# Side-chain changes in a minibinder directed against DhaM

The target was DhaM, the phosphoryl donor subunit of PEP-dependent dihydroxyacetone kinase 1 from *Listeria innocua* serovar 6a.

Target sequence: MAKPYGVVIISHSKDVAKGVHDIIKEIAPDVSITHAGGTEDGRIGTSFDTVNEAIESNEADKVYTFYDLGSAKMNIETVEEISEKEIILFNAPILEGAYATAAQIQMDEKPEVIAANLKTIEIK

Starting binder sequence: MSKFERRLEALKKSDNPLARRFARHFERMRKKYGEEAEDLLDELGEFFREHFDDERVKAAFSQ

Structure prediction before any mutation:
């Protein structure tokens, strides 16, 4: 049965986004995890098109998003303006936040518990 | 008037509610993220030209 929530990982580095994805996929094999990093031509940065594709291609209609820098967050917030998906942002460390969230989704944890746990690691 | 300001003005005057919502969104993004918001609006130029049937919007987002 498909999980009701997915995870999206957005980094300024393509390799960082992929690395985080690969780490958490091992412990959350049933969770839809998508990622974007870098520009379309592979340089350091983010682009709206790659962020939008990572969010829209995720199998879940409700996605937790994790990012490393403010401009990645700006792209996510802009995708929110056009997406029909529920997009949830937490300002948490990208690996720690994505890992904890994916593990909880894998174990069918309730969304209010996931949110409470993410608050304990939120970057202030 | 800057390119960013002309583009926002075109979006604000559009009959399409989504275009007007984007105008308000980018006003907030400019305040929050500065010039990076202008770069993002540039990136969306093709989307706006293609998806809003408004000659004012198309002109403002032409290169």
């Amino acid at each position: 049965m498909a999980k009701p929530y997915g995870v999206v990982i957005i980094s300024h580095s393509k390799d960082v986004a992929k690395g985080v994805h690969d780490i958490i996929k091992e412990i959350a094999p049933d969770v839809s995890i998508t990622h974007a990093g870098g520009t379309e031509d592979g340089r350091i940065g983010t682009s709206f098109d790659t962020v939008n594709e990572a969010i829209e291609s995720n199998e879940a209609d409700k996605v937790y998003t994790f990012y490393d820098l403010g401009s990645a967050k700006m792209n996510i917030e802009t995708v929110e303006e056009i997406s029909e998906k529920e997009i949830i942002l937490f300002n948490a460390p990208i690996l720690e936040g994505a890992y904890a969230t994916a593990a909880q989704i894998q174990m069918d944890e309730k969304p209010e518990v996931i949110a409470a746990n993410l608050k304990t690691i939120e970057i202030k | 008037m800057s390119k960013f300001e002309r583009r926002l003005e075109a979006l604000k005057k559009s009959d399409n509610p989504l275009a007007r919502r984007f105008a308000r969104h980018f006003e907030r993004m400019r305040k929050k993220y500065g010039e990076e918001a202008e770069d993002l609006l540039d990136e969306l130029g093709e989307f706006f030209r293609e998806h809003f049937d408004d000659e004012r919007v198309k002109a403002a987002f032409s290169q």

All structures and binding outcomes described here were predicted computationally rather than measured.

## 1. Tyr33→Met

Tyr33→Met, in helix 2 of the binder, ranked worse than the starting design, which remained the parent. A flexible thioether replaced an aromatic ring, but neither design could be placed reliably on the target, so no contact explained the result.

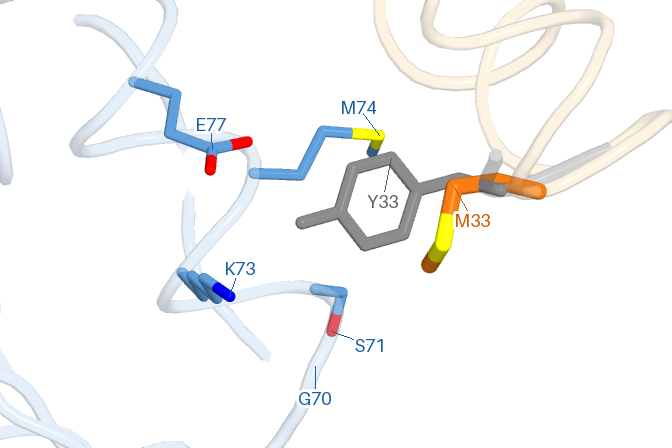
Binder Tyr33→Met, with the old side chain in gray, the new in orange and target residues, including Met74 and Glu77, in blue. These views use one predicted model apiece and draw its polar contacts as dashes; the description keeps to bonds found in a majority of the models.

## 2. Arg21→Asn/Tyr33→Phe/Leu44→Trp

The calculation disfavored Arg21→Asn/Tyr33→Phe/Leu44→Trp. Binder helix 2 lost a positive charge and a hydroxyl, while helix 3 gained a bulky indole. The binding mode remained uncertain, and the separate effects could not be distinguished.

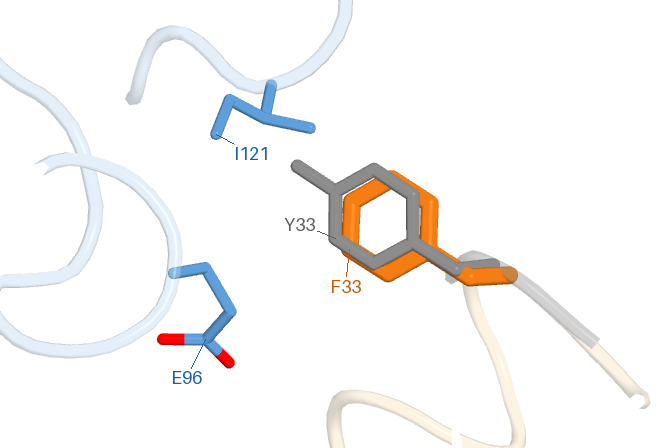
Tyr33→Phe near target Glu96 and Ile121, with the parent superposed on the variant's pose.

## 3. His25→Gln/Tyr33→Thr/Leu40→Trp

His25→Gln/Tyr33→Thr/Leu40→Trp was predicted to be damaging. It exchanged two rings in binder helix 2 for neutral polar side chains and enlarged a hydrophobic residue in helix 3. No dependable complex emerged to show which change mattered.

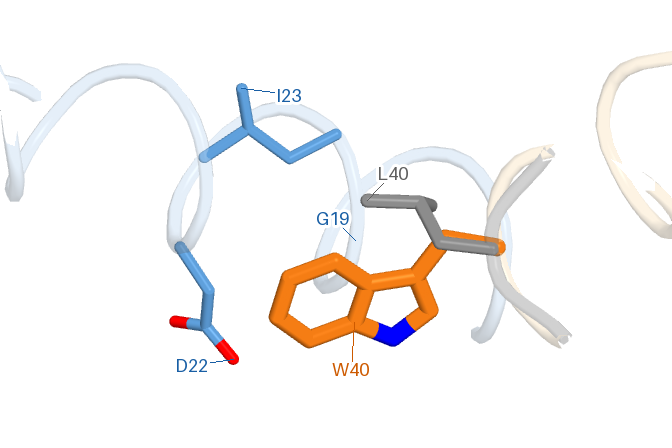
Leu40→Trp near target Gly19, Asp22 and Ile23, with the parent overlaid on the variant's pose.

## 4. Leu40→Trp

On its own, Leu40→Trp ranked slightly worse. A larger hydrophobic surface at this helix 3 position was not enough to give the binder a well-defined place on the target.

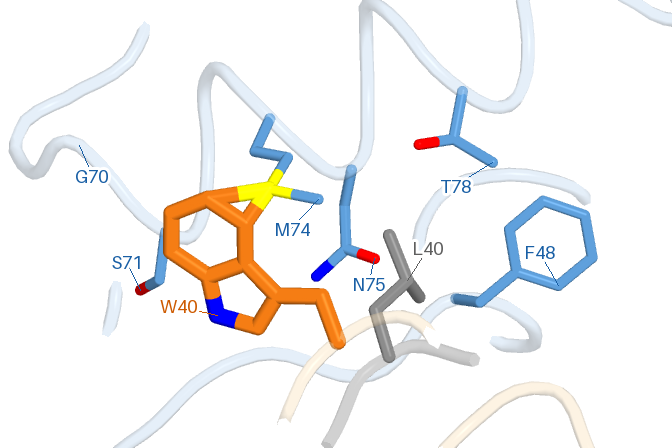
Leu40→Trp with target Phe48, Met74, Asn75 and Thr78.

## 5. Met29→Tyr

Met29→Tyr, in binder helix 2, was disfavored by the calculation. A rigid ring adapts to its surroundings less readily than methionine, but without a reliable pose the cause remained open.

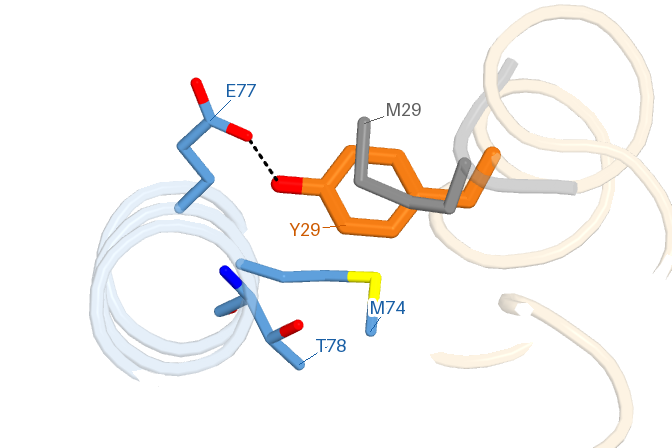
Met29→Tyr beside target Met74, Glu77 and Thr78.

## 6. Phe22→His/His25→Asn/Glu43→Ile

Phe22→His/His25→Asn/Glu43→Ile was predicted to be tolerated, ranking about level with the parent, and was not retained. This variant did adopt a defined pose. In binder helix 2, His22 lay against target Ile27 and Tyr99, and Asn25 against target Ile23 and Tyr99. Both hydrogen-bonded to that tyrosine, and Asn25 also bonded to the Ile23 backbone. From helix 3, Ile43 met target Glu96 and Ile121. Plausible contacts thus did not guarantee a better ranking.

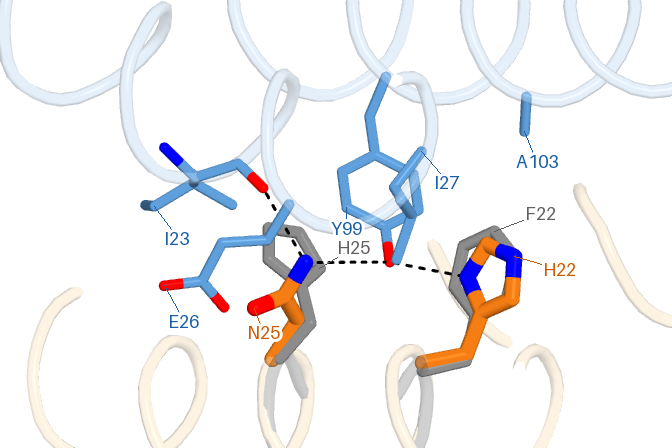
His25→Asn and Phe22→His near target Ile23, Ile27 and Tyr99, with the parent superposed on the variant's pose.

## 7. Lys32→Asn/Tyr33→Val/Ala37→Trp

Lys32→Asn/Tyr33→Val/Ala37→Trp ranked worse. Asparagine and valine are relatively poor helix formers and may have unsettled binder helix 2, while tryptophan added considerable bulk to helix 3. The placement was too uncertain to support either explanation.

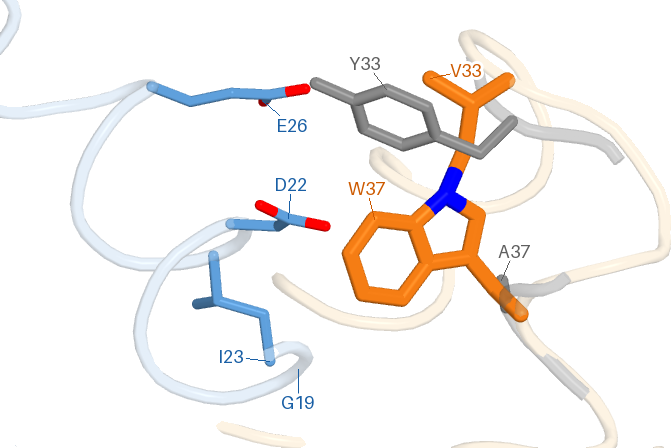
Tyr33→Val and Ala37→Trp near target Asp22, Ile23 and Glu26, with the parent overlaid on the variant's pose.

## 8. Leu40→Val

Leu40→Val probably ranked worse, and the starting design remained the parent. The shorter, β-branched side chain in binder helix 3 left the binding mode unresolved, with no contacts to interpret.

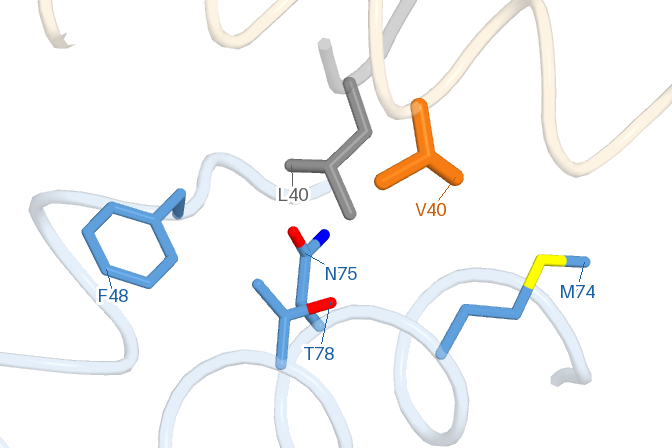
Leu40→Val with target Phe48, Met74, Asn75 and Thr78.

## 9. Arg7→Gln/Lys12→Arg/Leu40→Phe

Arg7→Gln/Lys12→Arg/Leu40→Phe was predicted to be advantageous and became the parent. The binder now had a defined pose, in which Phe40 rested against Met74, Asn75 and Thr78 on a target helix. This uncharged patch, with its methionine chain and threonine methyl group, appeared suited to a hydrophobic partner. Gln7 and Arg12, in binder helix 1, made no persistent contact with the target. Because the changes arrived together, none could be credited individually.

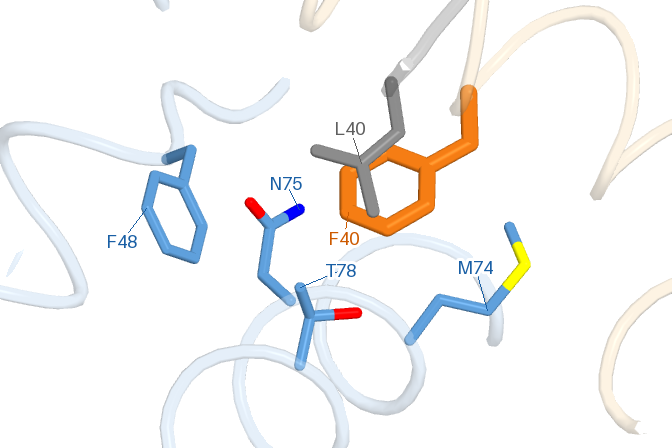
Leu40→Phe with target Phe48, Met74, Asn75 and Thr78.

## 10. Tyr33→Glu

Tyr33→Glu ranked about the same as the parent and was not carried forward. The binder's tyrosine had touched target Met74 and Glu77 and hydrogen-bonded to the latter, whereas glutamate kept only the Met74 contact. Binder Lys32 also ceased to lie close to target Lys73. Relief of that repulsion between positive charges may have offset the lost bond.

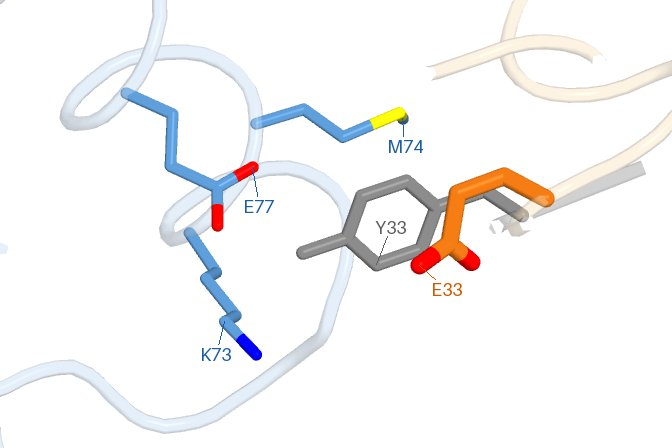
Tyr33→Glu beside target Lys73, Met74 and Glu77.

## 11. Phe40→Leu

The reversion Phe40→Leu was predicted to be tolerated, with little change in rank, and the parent kept Phe40. Leucine still reached target Met74 and Thr78 but not Asn75, and binder Met29 shifted from target Met74 to Glu77. The ring therefore seemed dispensable. Since this variant differed from the start only by Arg7→Gln/Lys12→Arg, one or both of those changes probably contributed to the earlier gain, in a way the contacts did not reveal.

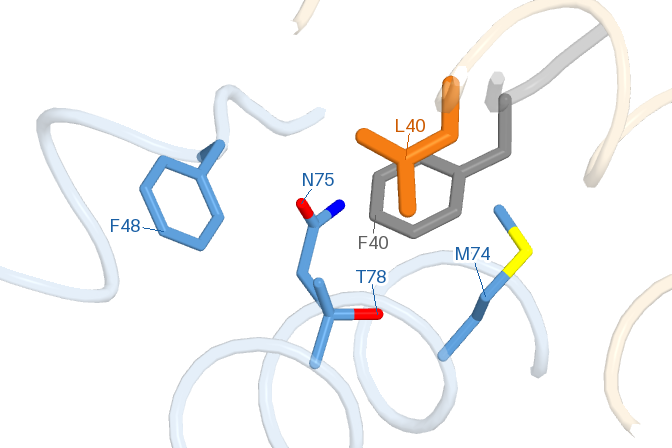
Phe40→Leu with target Phe48, Met74, Asn75 and Thr78.

## 12. Phe22→Leu

The calculation favored Phe22→Leu, in binder helix 2, and the change was kept. Phenylalanine had contacted target Thr78 and Ile82, while leucine touched Ile82 alone. A smaller aliphatic side chain may have fitted more comfortably against the isoleucine, suggesting that shape mattered more here than the extent of contact.

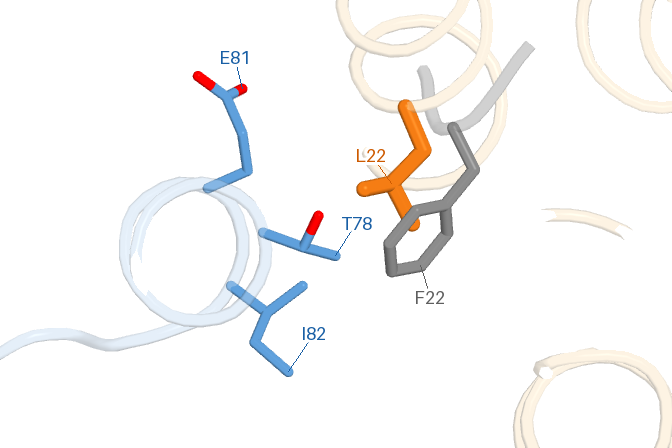
Phe22→Leu beside target Thr78, Glu81 and Ile82.

## 13. Phe40→Leu

In the parent carrying Leu22, Phe40→Leu probably ranked worse and was not adopted. Leucine retained target Met74 and Thr78 and exchanged Asn75 for Phe48. Binder Met29 again moved from target Met74 to Glu77, while binder Tyr33 gained contact with target Gly70, and binder Glu36 with Met74. Binder Phe47, however, lost contact with target Phe48, so the rearrangement may have left that hydrophobic ring less well covered.

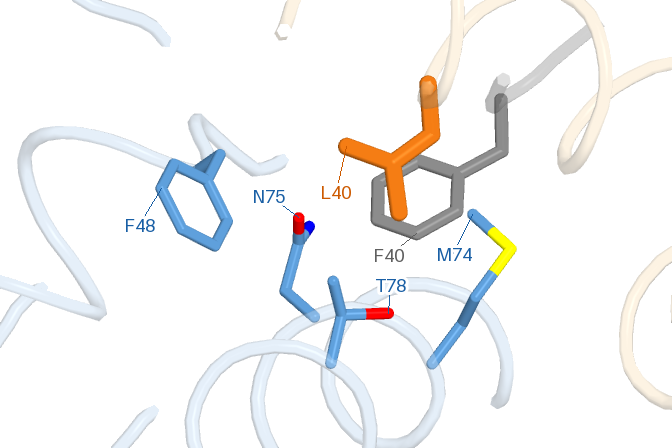
Phe40→Leu near target Phe48, Met74, Asn75 and Thr78.

## 14. Leu44→Met

Leu44→Met, in binder helix 3, ranked better and gave the new parent. Leucine had touched only target Phe48; methionine preserved that contact and extended to Thr78. Its longer, unbranched chain plausibly bridged the two target residues while keeping the contact hydrophobic.

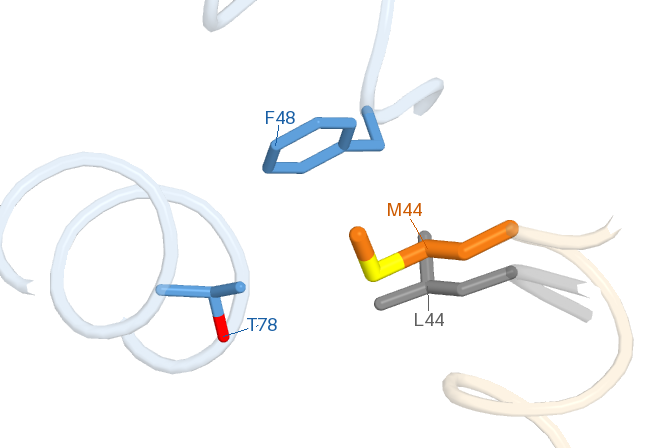
Leu44→Met with target Phe48 and Thr78.

## 15. Ala37→Leu

Ala37→Leu, in binder helix 3, was predicted to be damaging and was discarded. Both side chains only grazed target Met74, so the added bulk brought no direct benefit. Elsewhere, binder Phe40 and Met44 lost target Thr78, and binder His25 lost its packing against target Glu77. Binder Phe40 and Phe47 newly met target Ser71 and Asp49, respectively, and binder Glu50 approached the similarly charged Asp49. Leucine may have displaced helix 3, trading useful packing for repulsion.

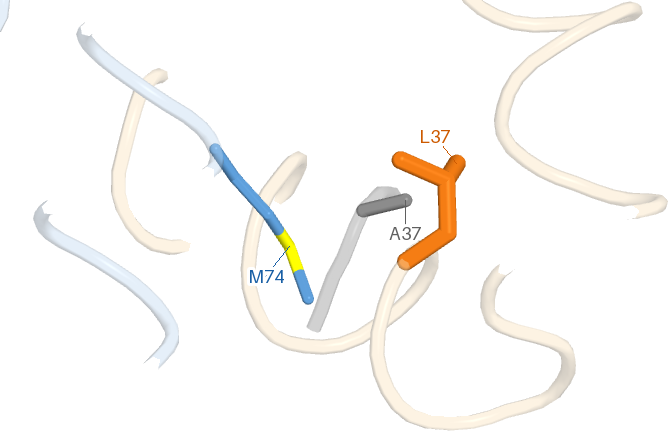
Ala37→Leu beside target Met74.

## 16. Tyr33→Met

Repeated in the current parent, Tyr33→Met ranked far worse and was not kept. Methionine maintained contact with target Met74 but lost both the packing and the hydrogen bond to Glu77. Binder Arg21 also lost its salt bridge and backbone hydrogen bond to target Glu81, and the separation of binder Lys32 from target Lys73 evidently did not compensate. Since Tyr33→Glu had shed the Glu77 bond without penalty in an earlier parent, that bond alone was an unlikely explanation. The wider loss of polar anchoring along helix 2 was a more plausible one.

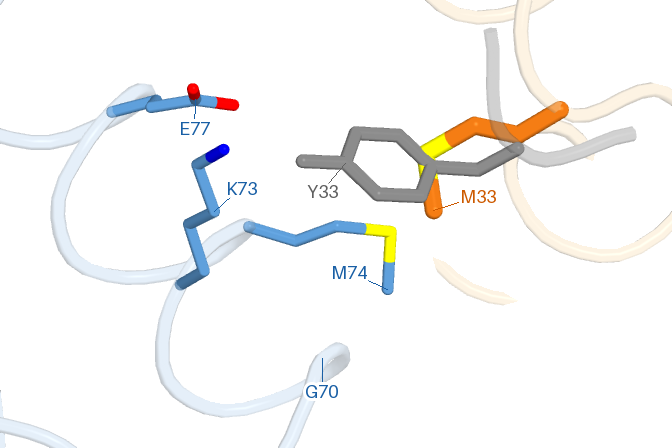
Tyr33→Met with target Gly70, Lys73, Met74 and Glu77.

## 17. Phe40→Leu

With Met44 present in the binder, Phe40→Leu was slightly favored by the calculation and was retained. Leucine kept target Phe48, Met74 and Thr78 and gave up Asn75. Binder Glu43 gained a hydrogen bond to the backbone of target Phe48, although packing was lost between binder Met29 and target Met74, and between binder Tyr33 and target Glu77. The smaller residue may have let helix 3 settle closer once Met44 helped to cover Thr78. Its earlier neutral and probably unfavorable outcomes suggested a preference that depended on neighboring residues.

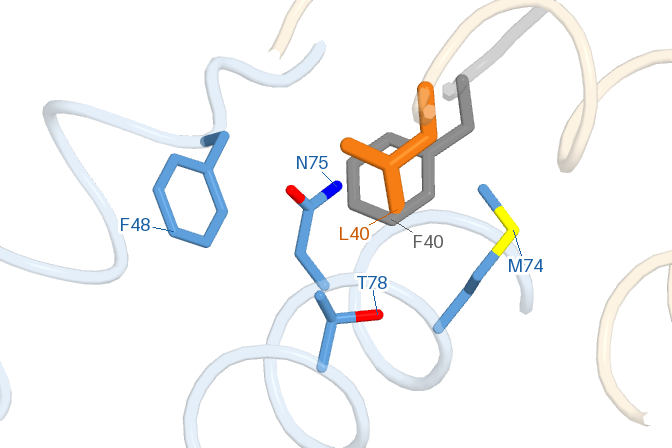
Phe40→Leu alongside target Phe48, Met74, Asn75 and Thr78.

## The resulting design and the target's preferences

Variant 17 was the best design overall, ranking far better than the start with a confidently predicted interface. It carried Arg7→Gln/Lys12→Arg/Phe22→Leu/Leu44→Met, position 40 having returned to leucine.

Final binder sequence: MSKFERQLEALRKSDNPLARRLARHFERMRKKYGEEAEDLLDEMGEFFREHFDDERVKAAFSQ

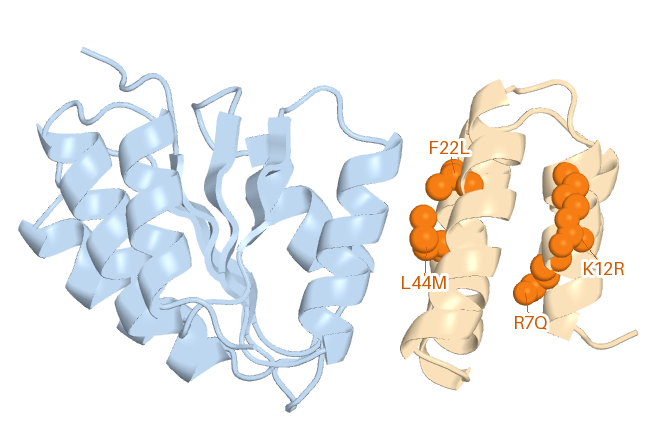
The final complex, with the target in pale blue, the binder in pale orange and side chains differing from the start as orange spheres.

The predictions favored a binder that laid helices 2 and 3 across target Phe48, Met74, Thr78 and Ile82, using medium-sized hydrophobic side chains. On the binder, this meant leucine at 22 against Ile82, methionine at 44 spanning Phe48 and Thr78, and leucine or phenylalanine at 40, with leucine narrowly ahead alongside Met44. Binder Phe26 and Phe47 completed this surface but were never varied.

The favored design also engaged target Glu77 and Glu81. Binder Arg21 and Arg28 formed salt bridges to Glu81, while binder Lys32 paired with Glu77 and Tyr33 hydrogen-bonded to it. Binder His25 lay against both glutamates and bonded to target Thr78. Cations and hydrogen-bond donors therefore appeared to suit these positions, although only position 33 was varied alone.

The calculation disfavored methionine at binder position 33 and the enlargement of Ala37 to leucine. Weaker evidence, from designs lacking a reliable pose, argued against tyrosine at 29 and tryptophan or valine at 40. Overall, the predictions favored a close hydrophobic fit over added bulk, with the polar contacts of helix 2 kept in place.